Interviewer: Which surface of the target, ferredoxin, does this 87-residue minibinder cover?

The target sequence is: MVIPVIDKELCISCGNCVDICPDVFNWDVDDKAEVIDPNGCGTKCPDCQEAADSCPTNAITIKESGGAEASEAAGQ

The starting binder is: SLAARFKVIKRDLREELGRLKAELMRRLRAGASAEDLAREFRRRAERIRPGFLRRMRREGVGEEEPFNIMFEAKVAIIARAILRAGQ

Backbone model:
Amino acid sequence: MVIPVIDKELCISCGNCVDICPDVFNWDVDDKAEVIDPNGCGTKCPDCQEAADSCPTNAITIKESGGAEASEAAGQ
Amino acid sequence: SLAARFKVIKRDLREELGRLKAELMRRLRAGASAEDLAREFRRRAERIRPGFLRRMRREGVGEEEPFNIMFEAKVAIIARAILRAGQ
């Protein structure tokens, strides 16, 4: 299982991740990307790695992890 | 504030490139060449960039490096999406 982790301080709001995986990423109130479904990679969006690779500041990391860590990633 | 102005500029850029993508995707579905459309997207996007940079200078937004990084990332991904849709 893979989960996405976003460093919002690195995010420059390009929107590529939201465009590629709208079921996994969306906008927060500060126009930064946030994870709305940390378990959606591989199920709702096969292209989460492409979403991460599209980030020009490398704000998104894809981790191989258990489900408990997925909730922490979404809640940061 | 300058941060608020930059946020609006970035949103306007995403919207303008999105409108261009939508136009070209309609032409792709109507039978135009994906490679021609991707090249056209890149050319038309580069005509959009200077107006945004002039607006930023006029409004006192000095974030040109992050803007150009964002711009290049958006153009690359949209051009790739056009090419993939034509496969």

Designer: It covers the target's loop from Ile12 to Gly15, the helical residues Asn16, Asp19 and Ile20, and patches around Trp27 and Asp31 and from Glu50 to Pro56. The binder meets them with its first and third helices. Every structure and outcome here is computed, so mutants are ranked by their predicted interfaces, with no affinity measured. Each is compared with the parent, the best design so far.

Interviewer: What does changing the binder's Lys74 to Asn do?

Designer: The mutant scores below the parent. From helix 3, Lys74 lies against the target's Cys14, hydrogen-bonds to its backbone and to Asn16, and forms a salt bridge with Asp19. With Asn there is no reliable pose, probably because a short, neutral side chain cannot maintain that network.

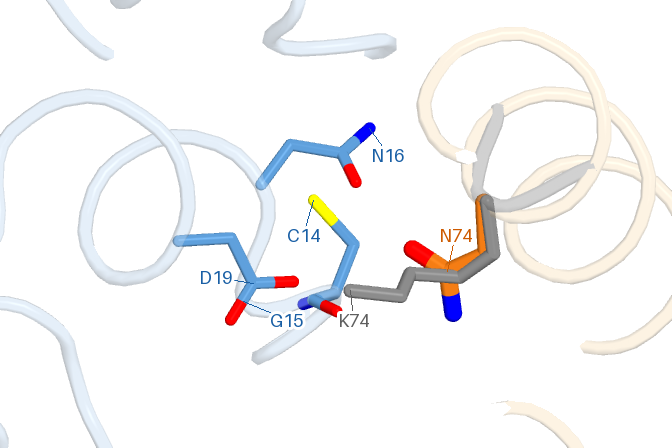
Lys74 to Asn, overlaid on the parent's pose, with the old side chain gray, the new one orange, and target residues Cys14, Gly15, Asn16 and Asp19 blue. Dashes in these pictures mark polar contacts in a single prediction; the text counts only contacts that most of the models share.

Interviewer: And Arg84 to Asn, near the end of that helix?

Designer: It scores about level with the parent, so Arg84 stays. The salt bridge to the target's Glu50 goes, and Asn finds no lasting partner. Elsewhere, binder Lys10 gains a hydrogen bond to target Ser13, while binder Ile77 loses touch with target Ile20. This salt bridge appears dispensable.

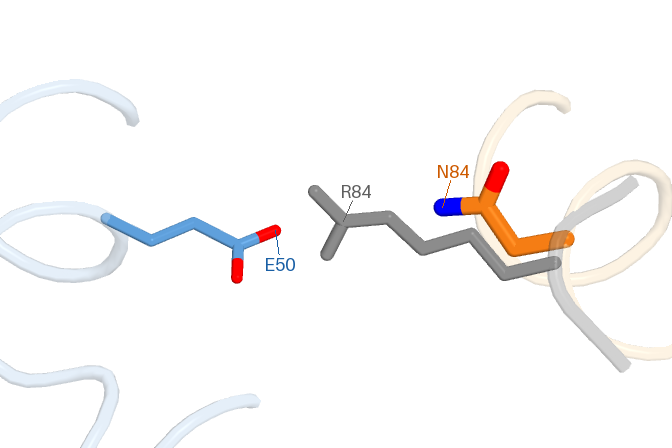
Arg84 to Asn, with the target's Glu50.

Interviewer: How does Ile77 to Leu fare?

Designer: This mutant scores far above the parent and takes its place. Ile77, in helix 3, rests against the target's Asn16, Ile20 and Ser54. Leu keeps Asn16 and Ile20, and binder Lys10 picks up a hydrogen bond to target Ser13. The contacts alone hardly explain so large a gain. Leucine branches farther from the backbone, which may suit both the helix and this surface better.

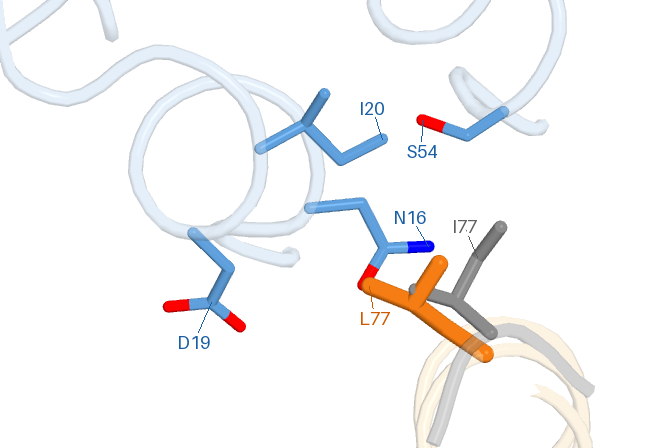
Ile77 to Leu, beside target residues Asn16, Asp19, Ile20 and Ser54.

Interviewer: What about Leu77 to Pro?

Designer: That scores far below the parent. Where Leu sits against the target's Asn16 and Ile20, the mutant has no dependable placement. Proline lacks the backbone hydrogen that a helix uses for bonding, so it likely distorts helix 3.

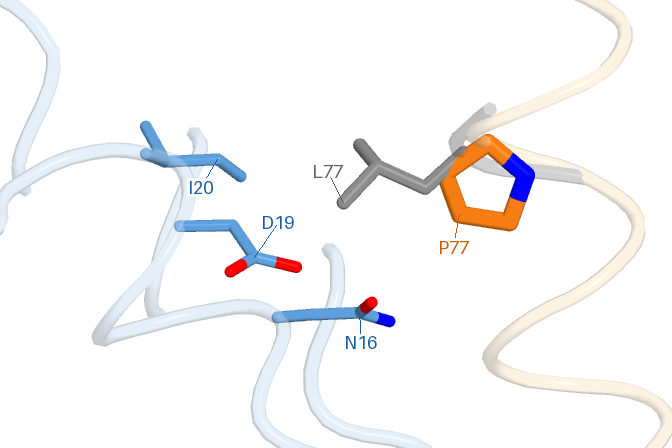
Leu77 to Pro, near the target's Asn16, Asp19 and Ile20.

Interviewer: Suppose we change Met70 to Val, also in helix 3.

Designer: The result scores below the parent. Met touches the target's Cys14, and Val touches Ile12 as well. Binder Leu77 also reaches target Asp19, but Lys10 loses its hydrogen bond to target Ser13. Extra neighbors need not mean a better fit: the lost bond, or valine's weaker liking for helices, may outweigh them.

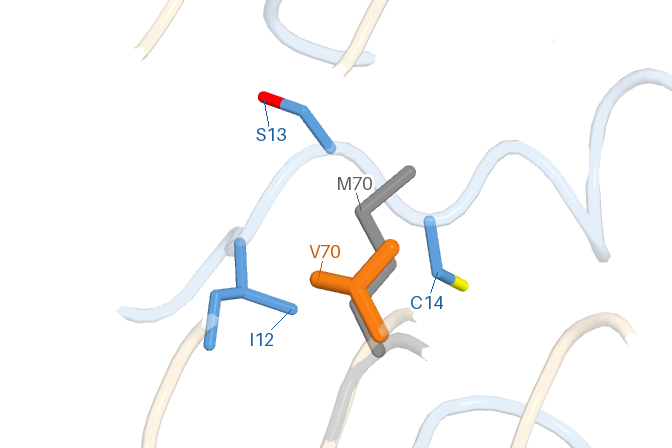
Met70 to Val, with target residues Ile12, Ser13 and Cys14.

Interviewer: Over in helix 1, what comes of Lys10 to Trp?

Designer: It scores far below the parent. Lys10 hydrogen-bonds to the backbone of target Ile12 and to Ser13, which it also lies against. The mutant cannot be placed with confidence. A bulky, rigid ring is presumably a poor substitute for a flexible hydrogen-bond donor beside this loop.

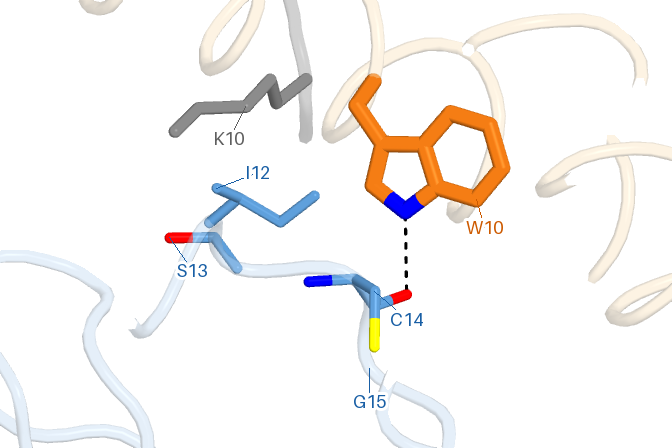
Lys10 to Trp, alongside the target's Ile12 through Gly15.

Interviewer: And Leu77 to Arg?

Designer: Arg scores far below the parent. Leu covers the target's Asn16 and Ile20, whereas the mutant yields no trustworthy pose. Although the target has acidic residues nearby, a long, charged side chain probably fits badly against nonpolar Ile20.

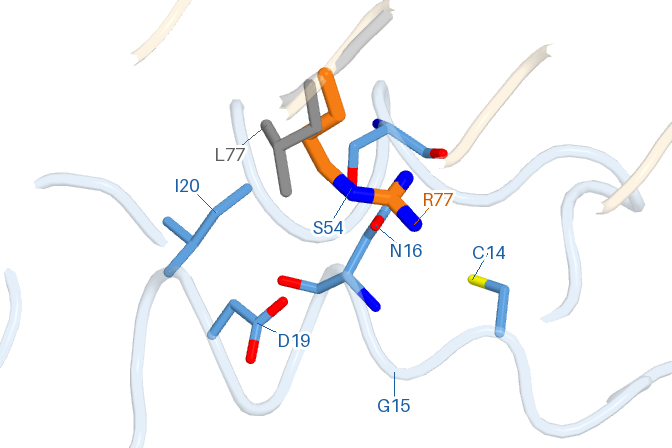
Leu77 to Arg, overlaid on the parent's pose, with target residues including Asn16, Asp19, Ile20 and Ser54.

Interviewer: What happens with Arg14 to Met?

Designer: This one also scores far below the parent. From helix 1, Arg14 hydrogen-bonds to the backbone of target Ser13, leans on Trp27 and pairs with Asp31. With Met, the pose is uncertain. Methionine offers a greasy chain but neither the charge nor the hydrogen-bond donors, which suggests those matter here.

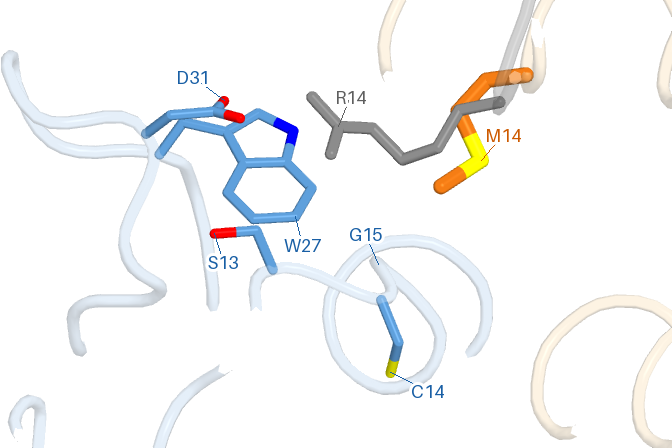
Arg14 to Met, with target residues including Ser13, Trp27 and Asp31.

Interviewer: How about Ile78 to Tyr?

Designer: It scores far above the parent and is carried forward with Leu77. Ile78, in helix 3, makes no consistent contact with the target. Tyr reaches the target's Asp19, lying against it and forming a hydrogen bond, and binder Leu77 now touches Asp19 too. The longer, hydroxyl-tipped side chain seems to extend the interface.

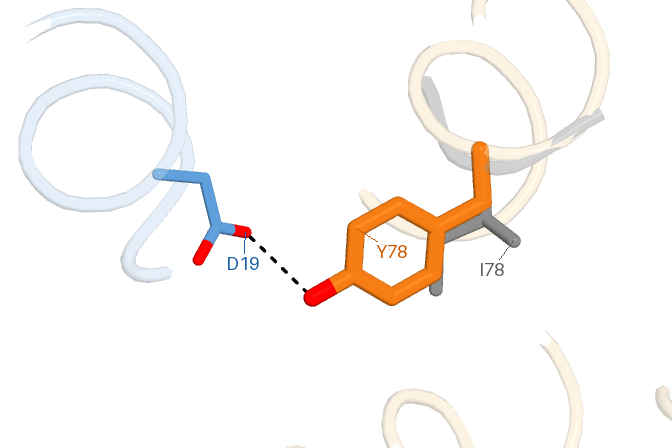
Ile78 to Tyr, with the target's Asp19.

Interviewer: On that parent, what does Lys74 to Gln do?

Designer: The mutant scores far below it. Lysine's links to the target's Cys14, Asn16 and Asp19 give way to an unreliable pose. Gln is longer than Asn and can donate hydrogen bonds, but both are neutral, which points to the positive charge as important.

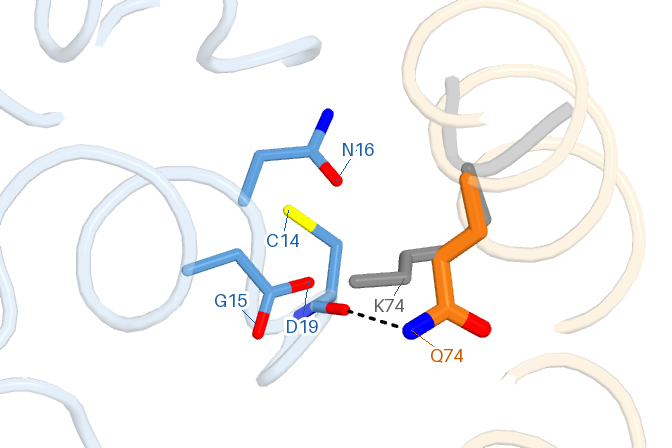
Lys74 to Gln, near target residues Cys14, Gly15, Asn16 and Asp19.

Interviewer: And Ile69 to Leu?

Designer: It scores about the same as the parent, and Ile69 is kept. Either side chain reaches from helix 3 to the target's Ile12 and Pro56, so this nonpolar patch apparently accepts both shapes.

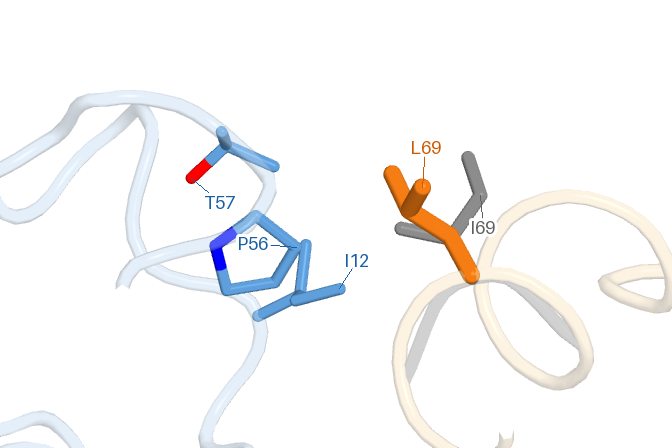
Ile69 to Leu, with the target's Ile12, Pro56 and Thr57.

Interviewer: What does Leu77 to Arg do with Tyr78 present?

Designer: Again it scores far below the parent. Leu here contacts the target's Asn16, Asp19 and Ile20, and Arg leaves the binder without a convincing placement. The neighboring tyrosine does not appear to make a charge any more welcome.

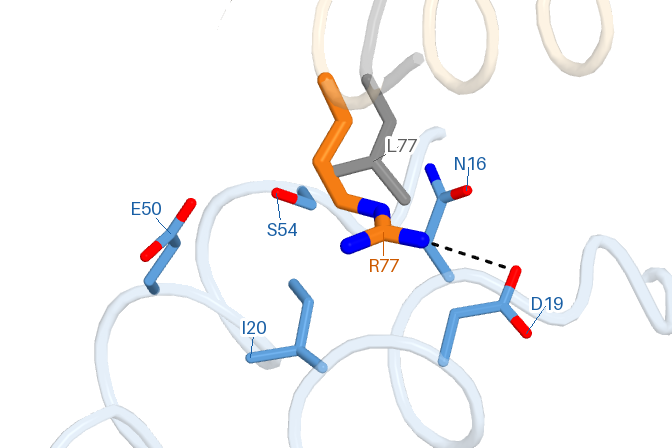
Leu77 to Arg, amid target residues Asn16, Asp19, Ile20, Glu50 and Ser54.

Interviewer: What about Pro66 to Glu, early in helix 3?

Designer: This mutant scores above the parent and replaces it. Pro only grazes the target's Ile12, while Glu settles against it, although binder Lys10 stops resting on target Ser13. No salt bridge appears, so the gain may come from the carbon part of the side chain or a less constrained backbone.

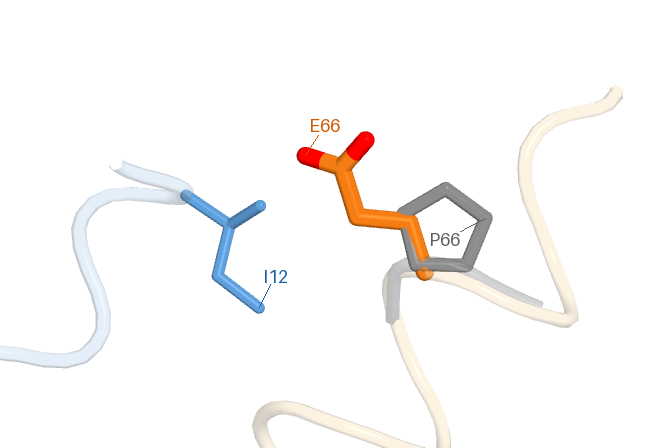
Pro66 to Glu, beside the target's Ile12.

Interviewer: How does Leu77 to Tyr compare?

Designer: It scores roughly even with the parent, so Leu stays. Tyr keeps contact with the target's Asn16 and Ile20 but not Asp19. There seems to be room for a large uncharged side chain, making size alone an unlikely explanation for the arginine results.

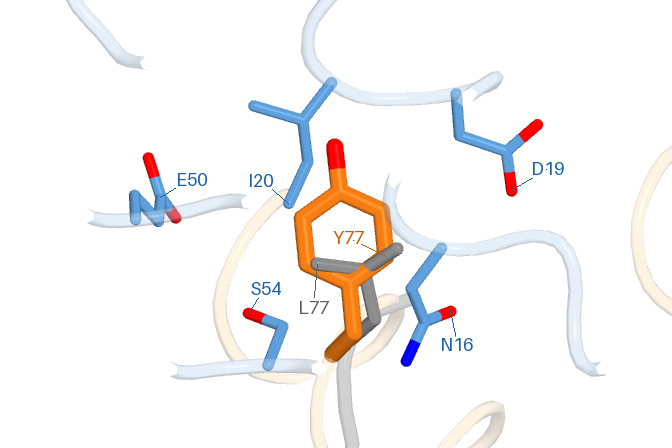
Leu77 to Tyr, with target residues Asn16, Asp19, Ile20, Glu50 and Ser54.

Interviewer: And Ala73 to Leu?

Designer: That scores far below the parent. Ala73 tucks against the target's Pro56 while its backbone hydrogen-bonds to Asn16. No reliable pose emerges with Leu, probably because helix 3 passes too close to the target here to accommodate it.

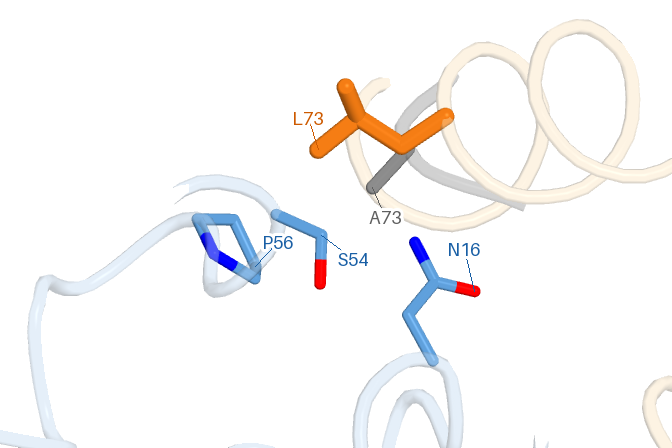
Ala73 to Leu, near the target's Asn16, Ser54 and Pro56.

Interviewer: What follows from Lys74 to Glu?

Designer: It scores far below the parent. The binder adopts a different pose, in which Glu74 has no stable target contact to replace lysine's with Cys14, Asn16 and Asp19. Losing the positive charge is again the likely cause, perhaps compounded by repulsion from Asp19.

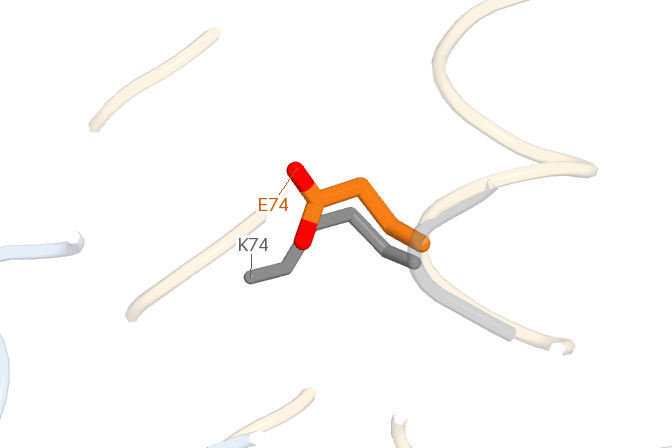
Lys74 to Glu, with the parent overlaid on the new pose and no target residue near enough to draw.

Interviewer: Which design is best overall?

Designer: The one combining Ile77 to Leu, Ile78 to Tyr and Pro66 to Glu. It scores far above the start, and its interface is predicted with confidence.

Its sequence is: SLAARFKVIKRDLREELGRLKAELMRRLRAGASAEDLAREFRRRAERIRPGFLRRMRREGVGEEEEFNIMFEAKVALYARAILRAGQ

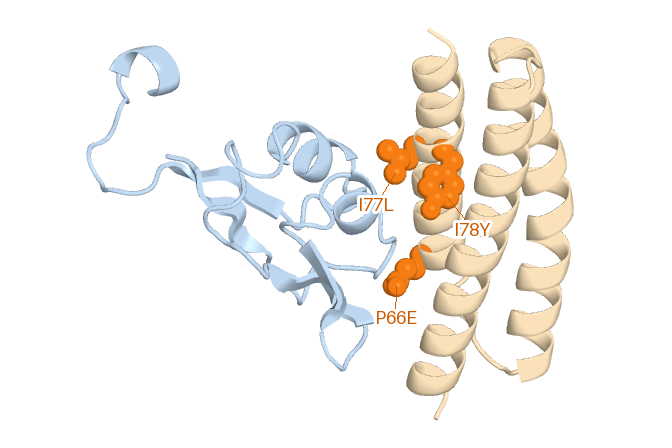
The final complex, with the target pale blue, the binder pale orange, and the changed side chains Glu66, Leu77 and Tyr78 as orange spheres.

Interviewer: So what does this target want from a binder?

Designer: The predictions favor positive side chains that also donate hydrogen bonds: Lys74 facing the target's Cys14, Asn16 and Asp19, Arg14 facing its Ser13 and Asp31, and Lys10 at the backbone of its Ile12.

Along helix 3, they favor a small Ala73, Leu or Tyr at 77 over target Ile20, and Tyr78 reaching target Asp19. Glu66 and either Ile or Leu at 69 cover target Ile12, while Met is preferred to Val at 70. The salt bridge from binder Arg84 appears optional.

They disfavor neutral or acidic replacements for Lys74, Trp at 10, Met at 14, bulk at 73, and Pro or Arg at 77.